# Variants of a nanobody binder against acyl carrier protein

Target, acyl carrier protein from Bacteria: MNSMHAEIRSFVVTNFLFGDTSRAPGDADSLLATGVVDSTGVLELVEFLEGDLGVPVADHETVPANLDSIDNIARFVDKKRAGVSA

Starting binder, a nanobody (residues are counted sequentially along each chain): QVQLVESGGGLVQPGGSLRLSCAASGSTSKYNVMGWYRQAPGKQRELVAHITTFGRTLYADSVKGRFTISRDNAKNTVYLQMNSLKPEDTAVYYCNEFYVAPLPSNPNILELYESWGQGTQVTVSS

Computed backbone of the complex, before any changes:
């Protein structure tokens, strides 16, 4: 388990679940299909990625393959950071 | 260390209004939840309302439509506007702030970090 997953999970549980860790989604669970993240929640997630994690998110990158699970978000962040450091 | 200072409690007649304020100082997460709980004598502390940094709200059913939570992120202050007050709203009202974060020593473990104010008395009586 890398620390990136833990940071994303912490934001999801704090912001969308009001701190209820018993409802924490699994890392592969769909955030949209389960209703954990709604339409305004996508915008909040993007602001978290840009403002807290320092990862710029273009409009075309706001897609489920990048954002619909903690795993997808972590992989997206890793790609953006590895491209910079690689 | 987060410190929370409540104000705005008092005595009011049924049907009246009060506005509670709670200013947070010290270090906390940028993404947190602020809120209000209340405790009447002989009862358990109960949620009144929560609000996240982005303005997401959660209200107890007993206060929906009468109470409004809001926050000013620049002042790190949360407010509770209480309208149409009833005798059953009489309680000590506590401000709180919390967030979830991974333990530094084991990031697989999420910890709840929370702080509480000392409380402010609200009394609704004719």
């Amino acid at each position: 388990m890398n620390s990136m997953h833990a940071e994303i999970r912490s934001f999801v549980v704090t912001n969308f679940l009001f701190g209820d860790t018993s409802r924490a989604p699994g890392d592969a669970d769909s955030l949209l299909a389960t209703g954990v993240v709604d339409s305004t929640g996508v915008l909040e997630l993007v602001e978290f990625l840009e403002g807290d994690l320092g990862v710029p998110v273009a409009d075309h990158e706001t897609v489920p393959a990048n954002l619909d699970s903690i795993d997808n978000i972590a992989r997206f962040v890793d790609k953006k950071r590895a491209g910079v450091s690689a | 260390q987060v410190q929370l200072v409540e104000s705005g409690g008092g005595l009011v007649q049924p049907g009246g209004s009060l506005r509670l304020s709670c200013a947070a100082s010290g270090s906390t997460s940028k993404y947190n939840v602020m809120g209000w709980y209340r405790q009447a004598p002989g009862k358990q502390r109960e949620l009144v309302a929560h609000i996240t940094t982005f303005g997401r709200t959660l209200y107890a059913d007993s206060v929906k439509g009468r109470f409004t939570i809001s926050r000013d992120n620049a002042k790190n202050t949360v407010y509770l506007q209480m309208n149409s007050l009833k005798p059953e709203d009489t309680a000590v009202y506590y401000c709180n702030e919390f967030y979830v974060a991974p333990l530094p020593s084991n990031p697989n473990i999420l910890e709840l970090y929370e702080s509480w104010g000392q409380g402010t008395q609200v009394t609704v009586s004719s």

Every structure and every binding effect described here is computed, not measured in a laboratory.

1. Could you kindly advise me whether His50Phe, Thr57Ile and Phe98Val together weaken or strengthen the grip of this binder on the target? Neither; the predicted grip is essentially unchanged, and the starting design stays the reference. His50, in the second binding loop (CDR2), rests on target Phe18, and so does Phe50. Residue 57, close by, only grazes Phe18 before and after. In CDR3, Phe98 covers Phe18, while the smaller Val98 makes only slight contact there and with Thr14. That thinning carries no visible cost in this company.

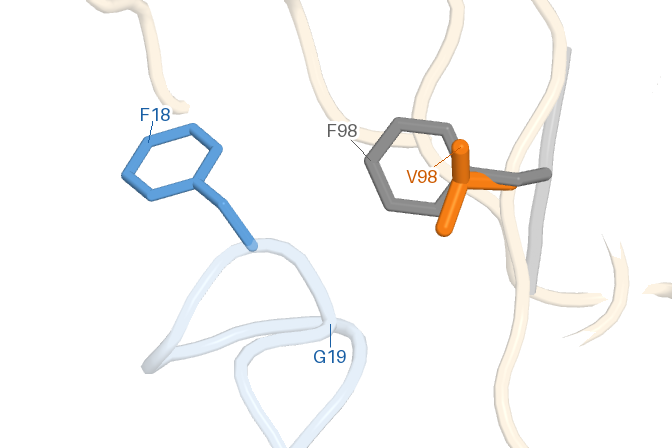
Close-up of Phe98Val, with the old side chain in gray, the new one in orange, and target residues Phe18 and Gly19 in blue. Here and below, any dashes link polar atoms that lie close in one sampled model; the text goes by what most predictions agree on, which may be fewer bonds.

2. How do Lys30Leu, Tyr31Phe and Leu112Pro alter the way the binder recognises the target? Predicted recognition is unchanged, so the reference stands. Tyr31, in CDR1, lies against target Phe11, Phe48 and Asp52. Phe31 keeps the two aromatic neighbours, loses Asp52, and adds Ser10 and Thr14. Residue 30 has only a marginal contact in either form, and position 112, in CDR3, goes from marginal to none. Phenylalanine is tyrosine without its hydroxyl, so the aromatic ring probably supplies most of what matters at position 31 here.

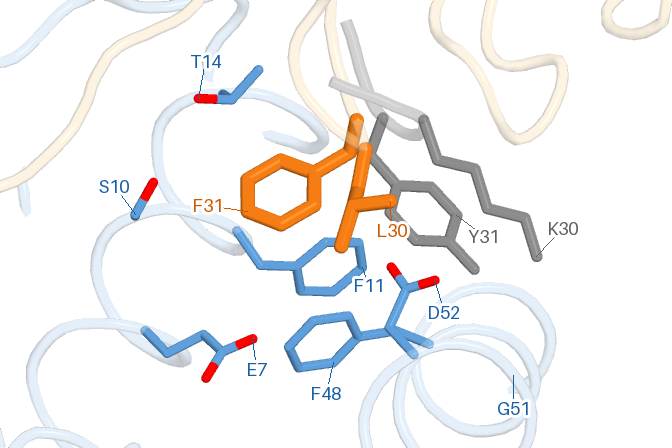
Close-up of Tyr31Phe and Lys30Leu, with target residues including Phe11, Phe48 and Asp52.

3. Would you kindly tell me whether the Thr52Ile, Phe54Thr and Arg56Tyr variant is a gain or a loss for binding, in your view? Seemingly a loss, and a large one by prediction; the reference is kept. All three residues sit in CDR2. In the reference, Thr52 touches target Asn15 and Phe18, Phe54 covers Phe11, Asn15, Glu44 and Glu47, and Arg56 forms salt bridges with Asp38 and Glu44. The variant's placement is too uncertain to describe new contacts. Tyrosine carries no positive charge, so losing those salt bridges is a likely part of the cost, though the three replacements cannot be separated.

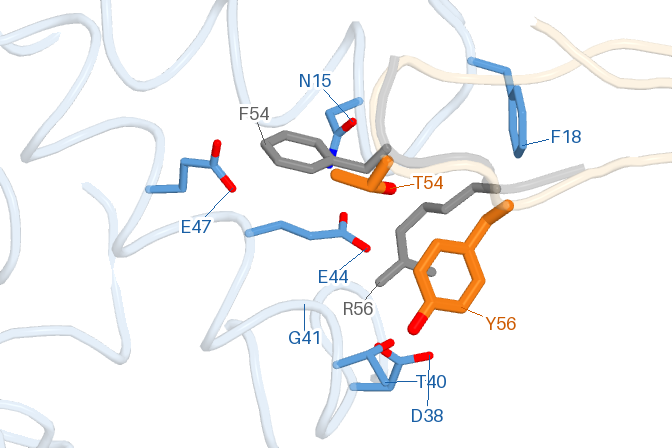
Close-up of Arg56Tyr and Phe54Thr, with the variant laid onto the earlier design's pose and target residues including Asp38, Glu44 and Glu47.

4. State whether Tyr31His, Phe54Asp and Phe98Tyr, taken together, are favourable or unfavourable for binding. Unfavourable, by a plain margin in the prediction, and the reference does not change. His31 gains a hydrogen bond to target Asp52 but loses Phe48. Tyr98 stays on Phe18 and adds a side-chain hydrogen bond to its backbone. Asp54 bonds to Asn15, yet gives up Phe11 and Glu47 and places a negative charge near Glu44. That repulsion between like charges is a plausible reason for the loss, although the replacements arrive together.

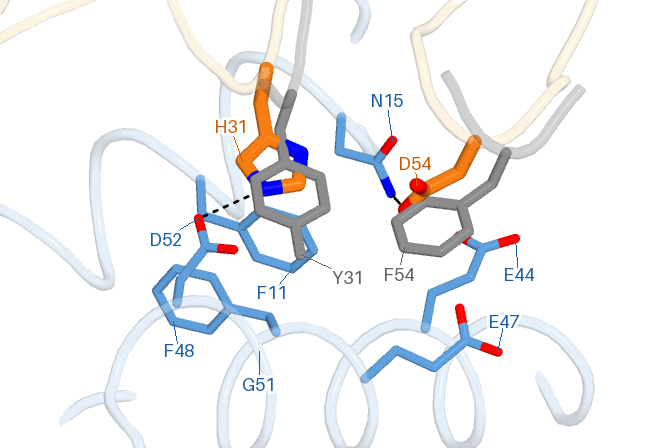
Close-up of Tyr31His and Phe54Asp, with target residues including Phe11, Asn15, Glu44 and Asp52.

5. Could you kindly advise me whether His50Tyr with Pro102Gln weakens or strengthens the grip of this binder on the target? Neither; the computed grip is about the same, and the reference remains. Tyr50 rests on target Phe18 just as His50 does. In CDR3, Gln102 keeps the contact with Ala6 that Pro102 makes. Elsewhere, Tyr31 and the backbone of Val100 each pick up a hydrogen bond, to the backbone of Asp52 and to Ser10 respectively. These additions bring no predicted benefit, a reminder that a longer contact list need not mean a better binder.

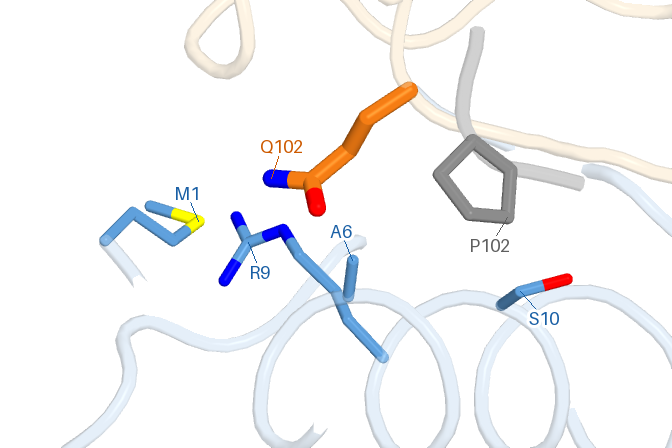
Close-up of Pro102Gln, with target residues Met1, Ala6, Arg9 and Ser10.

6. How do Val33Asn, Pro102Met and Asn108Val alter the way the binder recognises the target? Recognition worsens plainly in the prediction, and the reference is retained. Val33, in CDR1, lies against target Thr14 and Phe18. Asn33 still meets Thr14, and its side chain bonds to that residue's backbone, but it leaves Phe18. In CDR3, Met102 stays on Ala6 and Val108 stays on Met1. A polar side chain is probably a poorer partner for greasy Phe18, which may explain the loss, but the other two replacements are not excluded.

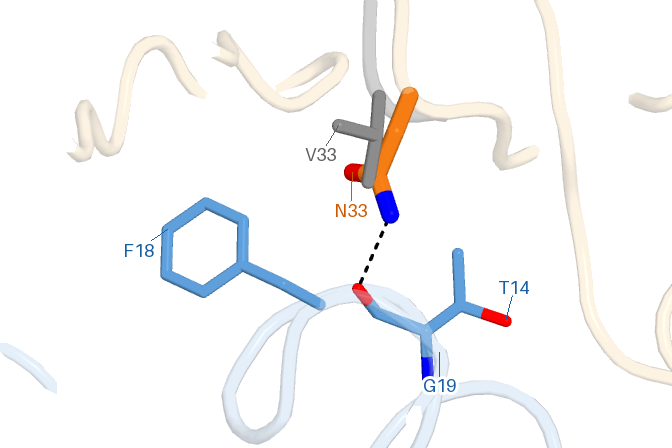
Close-up of Val33Asn, with target residues Thr14, Phe18 and Gly19.

7. Would you kindly tell me whether the Thr28Ser and Pro107Leu variant is a gain or a loss for binding, in your view? Seemingly a gain: it is predicted to be plainly better, and it becomes the new reference. Position 28, in CDR1, has no lasting contact with the target in either form. Pro107, in CDR3, only skims target Ala6 and Arg9, whereas Leu107 settles against Ser3. The firmer contact from a larger hydrophobic side chain may help, but no variant tests it apart from Thr28Ser.

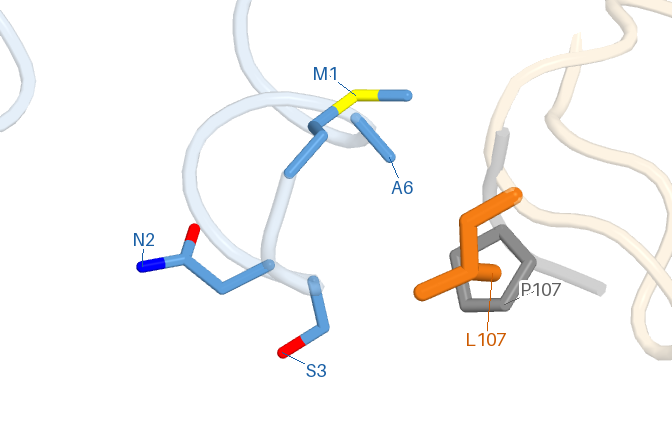
Close-up of Pro107Leu, with target residues Met1, Asn2, Ser3 and Ala6.

8. State whether Phe54Tyr with Arg56Trp is favourable or unfavourable for binding. Unfavourable, plainly so by prediction; the reference carrying Ser28 and Leu107 stays. Tyr54 loses target Asn15 but gains Phe48 and a hydrogen bond to Asp52. Trp56 lies against Thr40, Leu43 and Glu44, having lost Phe16, Phe18 and both salt bridges. Thr52 also gains a hydrogen bond to Glu44. The likely weakness is that tryptophan, however large, has no charge with which to answer Asp38 and Glu44.

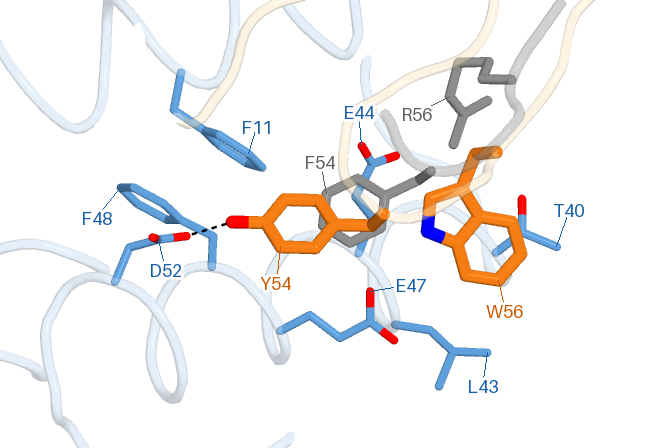
Close-up of Arg56Trp and Phe54Tyr, with target residues including Leu43, Glu44, Phe48 and Asp52.

9. Could you kindly advise me whether Tyr31His with Asn108Asp weakens or strengthens the grip of this binder on the target? Neither; the predicted grip is level with the reference, which is kept. His31 retains target Phe11, Phe48 and Asp52 and adds a hydrogen bond to Asp52. Asp108 stays on Met1, as Asn108 does. Nearby, Phe54 loses Asn15. Histidine is thus tolerated at position 31 in this setting, which hints that the earlier loss with His31 owes more to its companions.

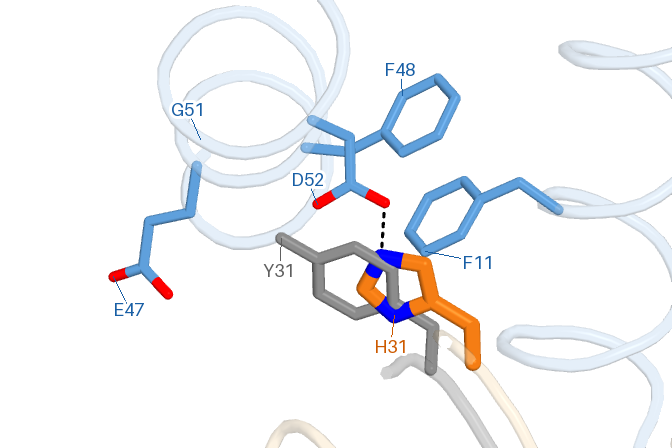
Close-up of Tyr31His, with target residues including Phe11, Phe48 and Asp52.

10. How does Arg56Pro, combined with Phe98Thr, alter the way the binder recognises the target? Recognition worsens, and by a large predicted margin, so the reference holds. Pro56 keeps only target Glu44, losing Phe16, Phe18 and the salt bridges to Asp38 and Glu44. Thr98 has just a slight contact with Thr14 and Phe18. Since Val98 made similarly slight contact in the first variant at no predicted cost, the lost charge at position 56 is the likelier culprit, though this pairing does not prove it.

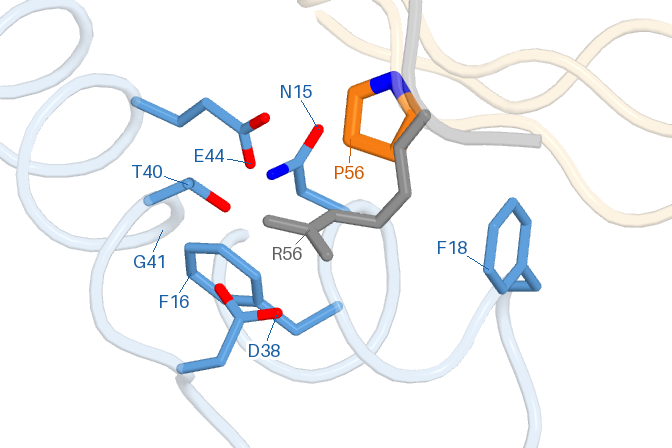
Close-up of Arg56Pro, with target residues including Phe16, Phe18, Asp38 and Glu44.

11. Would you kindly tell me whether the Tyr31Phe and Asn108Ser variant is a gain or a loss for binding, in your view? Seemingly neither; a wash in the prediction, and the reference is unchanged. Phe31 keeps all three of Tyr31's neighbours on the target: Phe11, Phe48 and Asp52. Ser108 is shorter than Asn108 and makes only faint contact with Met1 and Arg9. Phe54 again loses Asn15. Position 108 seems to contribute little, since weakening its contact has no visible effect here.

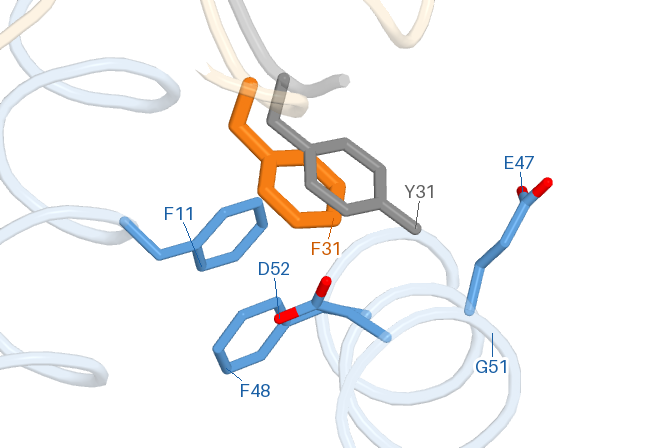
Close-up of Tyr31Phe, with target residues including Phe11, Phe48 and Asp52.

12. State whether Val100Ser, Pro102Tyr and Leu107Asn, all in CDR3, are favourable or unfavourable for binding. Unfavourable, with a large predicted loss; the reference stays. Val100 covers target Val13, Gly19 and Thr21 while its backbone bonds to Thr14. Ser100 keeps that bond and adds one to Ser10, also through its backbone, but loses all three packing contacts. Tyr102 gains Arg9 and a backbone bond to Ser10; Asn107 exchanges Ser3 for a backbone bond to Arg9. The small, polar serine probably leaves a gap where valine sat, but the blame may be shared.

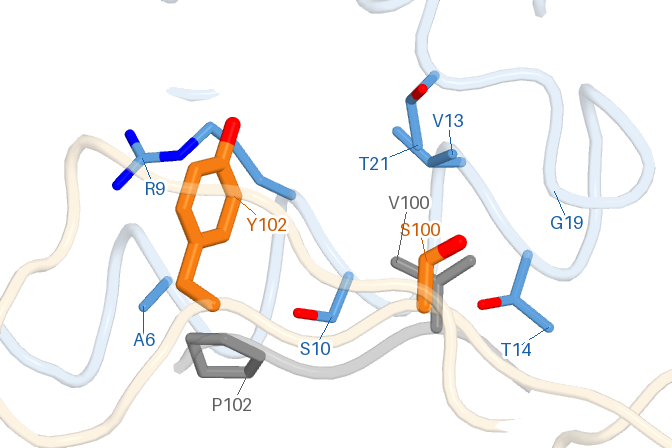
Close-up of Val100Ser and Pro102Tyr, with target residues including Ser10, Val13, Gly19 and Thr21.

13. Could you kindly advise me whether Val33Ile, Val100Tyr and Ala101Thr together weaken or strengthen the grip of this binder on the target? They weaken it, and greatly, according to the prediction; the reference is kept. Ile33 retains target Thr14 and Phe18. Tyr100 keeps every contact of Val100 and adds a side-chain hydrogen bond to the backbone of Gly19. Residue 101, in CDR3, makes only light contact with Ser10 in both forms. Leu110 loses Thr21, but the contacts do not account for so large a fall.

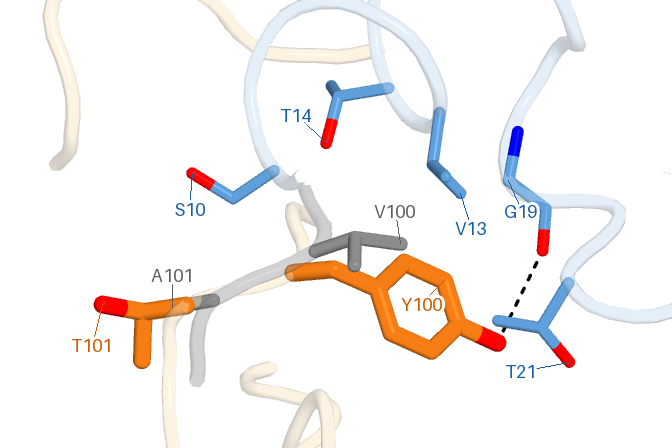
Close-up of Val100Tyr and Ala101Thr, with target residues including Ser10, Val13, Thr14 and Gly19.

14. How does Thr52His, combined with Arg56Met, alter the way the binder recognises the target? Recognition worsens, again with a large predicted loss, and the reference remains. His52 trades target Phe18 for Glu44, with a hydrogen bond. Met56 keeps only Glu44 and forms no salt bridge. Phe54 loses Asn15 and Glu44, and Val33 loses Phe18. Lys30 gains a salt bridge to Asp52, and Tyr31 gains hydrogen bonds to Glu7 and Asp52, yet these do not compensate. Uncharged methionine probably cannot replace arginine beside Asp38 and Glu44.

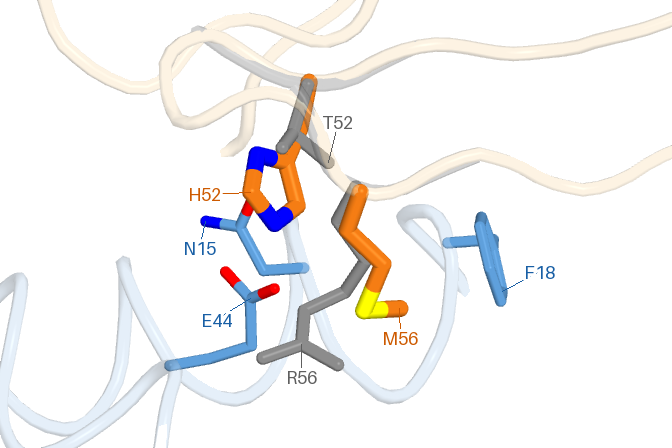
Close-up of Arg56Met and Thr52His, with the old binder laid onto the new pose and target residues Asn15, Phe18 and Glu44.

15. Would you kindly tell me whether the Tyr31Gln, Phe54Leu and Ala101Phe variant is a gain or a loss for binding, in your view? Seemingly a gain, plainly better by prediction, and all three replacements pass into the new reference. Gln31 keeps target Phe11 and Asp52, adds a hydrogen bond to Asp52, and gives up Phe48. Leu54 keeps Phe11, Glu44 and Glu47 but not Asn15. Phe101 still makes only light contact with Ser10. The contacts do not show which replacement brings the improvement.

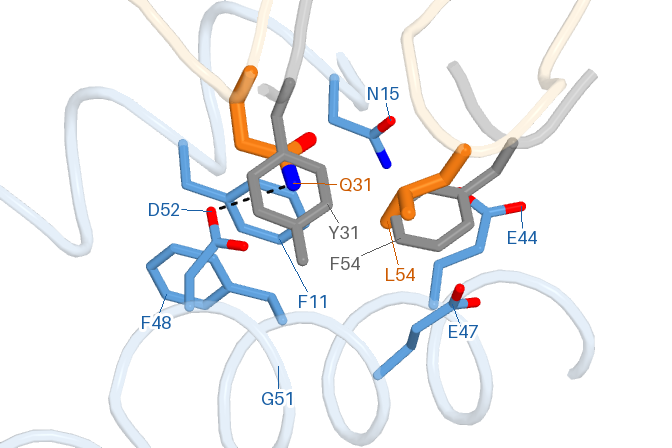
Close-up of Tyr31Gln and Phe54Leu, with target residues including Phe11, Glu44, Glu47 and Asp52.

16. State whether Asn32Thr, Thr57Ile and Leu107Pro are favourable or unfavourable for binding. Favourable, by a plain predicted margin; this variant becomes the reference. Residues 32, in CDR1, and 57 keep their light contacts with target Thr14 and Phe18. Pro107 stays on Met1, as Leu107 does in the previous reference, and its backbone now bonds to Arg9. Phe101 settles against Ala6 and Ser10, and the backbone of Val100 bonds to Ser10. The firmer seat of aromatic Phe101 may contribute, but no single replacement can be credited.

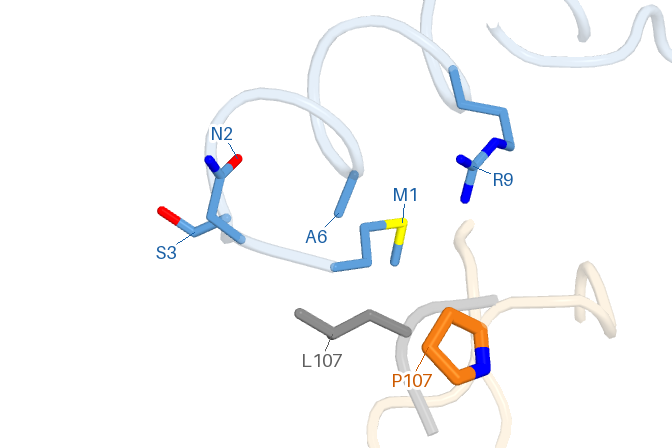
Close-up of Leu107Pro, with target residues including Met1, Ser3, Ala6 and Arg9.

17. Could you kindly advise me whether Ser29Phe, Gln31Tyr and Phe101Val together weaken or strengthen the grip of this binder on the target? They weaken it, with a large predicted loss, so the reference stands. Position 29, in CDR1, meets nothing steadily in either form. Tyr31 regains target Phe48 but loses the hydrogen bond to Asp52. Val101 only brushes Ser10, whereas Phe101 covers Ala6, Glu7 and Ser10. Backbone bonds from Val100 to Ser10 and from Pro107 to Arg9 also vanish. Valine's smaller size probably leaves this patch less covered.

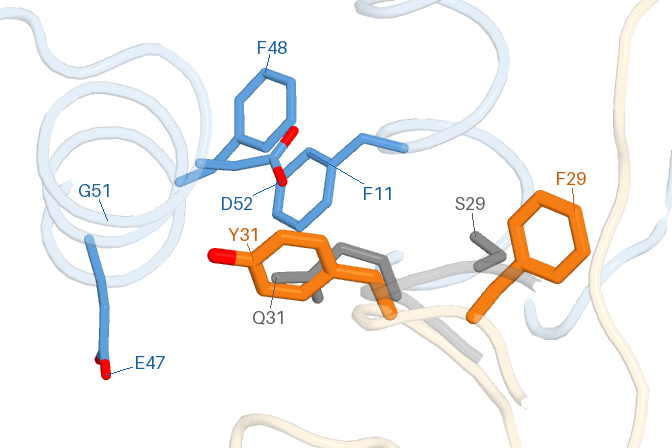
Close-up of Gln31Tyr and Ser29Phe, with target residues including Phe11, Phe48 and Asp52.

18. How do Gln31Arg, Val100Ser and Leu110Thr alter the way the binder recognises the target? Recognition worsens by a large predicted margin, and the reference is retained. Arg31 keeps target Phe11 and forms a salt bridge with Asp52. Ser100 gains side-chain hydrogen bonds but loses Gly19 and Thr21. Thr110, in CDR3, keeps Val13 and Thr21 but loses Arg9, while Phe101 loses Ala6 and Ser10. The new salt bridge evidently does not offset the rest; reduced hydrophobic cover in CDR3 is a reasonable suspect.

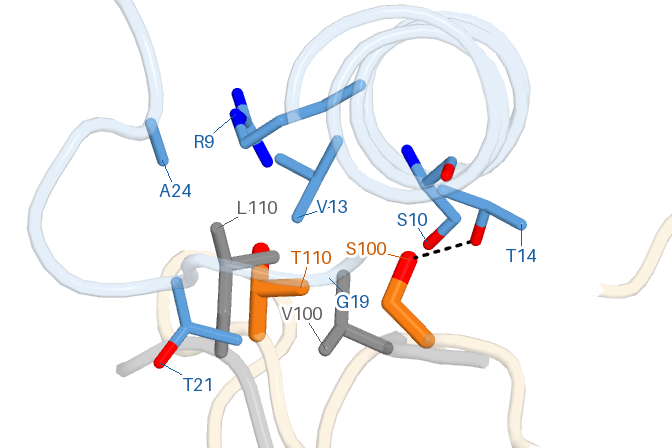
Close-up of Val100Ser and Leu110Thr, with target residues including Arg9, Val13, Gly19 and Thr21.

19. Would you kindly tell me whether the Thr52Ile, Phe101Gln and Pro102Phe variant is a gain or a loss for binding, in your view? Seemingly a loss, and a large one in the prediction; the reference is not replaced. Ile52 keeps target Asn15 and Phe18 but cannot make Thr52's side-chain hydrogen bond to Asn15. Gln101 bonds to Glu7 and Ser10 but leaves Ala6. Phe102 also leaves Ala6, gaining Ser10 and Val13. Leu54 loses Phe11, and Arg56 loses Phe16. Swapping aromatic cover for polar contact at position 101 may hurt, but the cause stays shared.

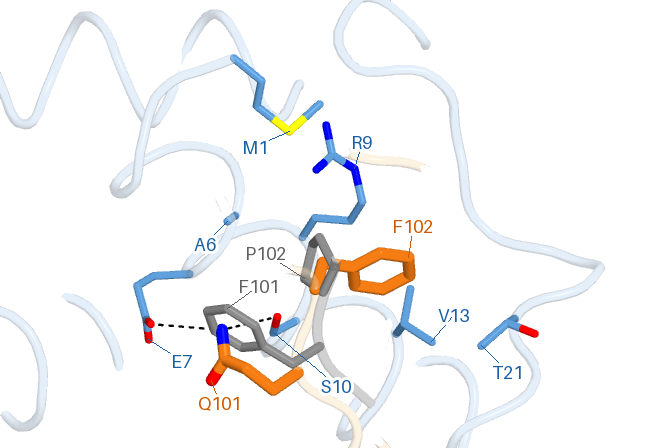
Close-up of Pro102Phe and Phe101Gln, with target residues including Ala6, Glu7, Ser10 and Val13.

The best design overall is the variant from paragraph 16, predicted to be far better than the start. It differs by Thr28Ser, Tyr31Gln, Asn32Thr, Phe54Leu, Thr57Ile and Ala101Phe; position 107 is proline again, as at the start.

Final binder: QVQLVESGGGLVQPGGSLRLSCAASGSSSKQTVMGWYRQAPGKQRELVAHITTLGRILYADSVKGRFTISRDNAKNTVYLQMNSLKPEDTAVYYCNEFYVFPLPSNPNILELYESWGQGTQVTVSS

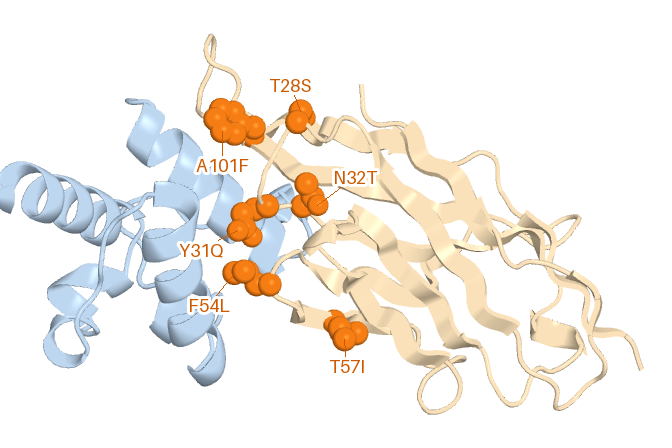
The whole final complex, with the target in pale blue, the binder in pale orange, and the side chains that differ from the start as orange spheres.

What does this target want from a binder? The predictions favor a positive charge at position 56, where arginine answers target Asp38 and Glu44: tyrosine, tryptophan, proline and methionine all appear in losing variants. They favor valine at 100, since serine (twice) and tyrosine accompany large losses. At 101, phenylalanine arrives with a gain, while threonine, valine and glutamine accompany losses. Around target Phe18, valine at 33 and threonine at 52 are best left alone, while position 50 accepts histidine, phenylalanine or tyrosine. Position 54 does well with a hydrophobic phenylalanine or leucine, and a negative charge there, close to Glu44, is best avoided. Position 31 is more forgiving: tyrosine, phenylalanine and histidine perform alike in the earlier settings, and glutamine belongs to the best design. Position 108 accepts aspartate or serine. Because the replacements always come in groups, these remain leanings rather than rules, most firmly supported at 56 and 100, where the losses recur in different company.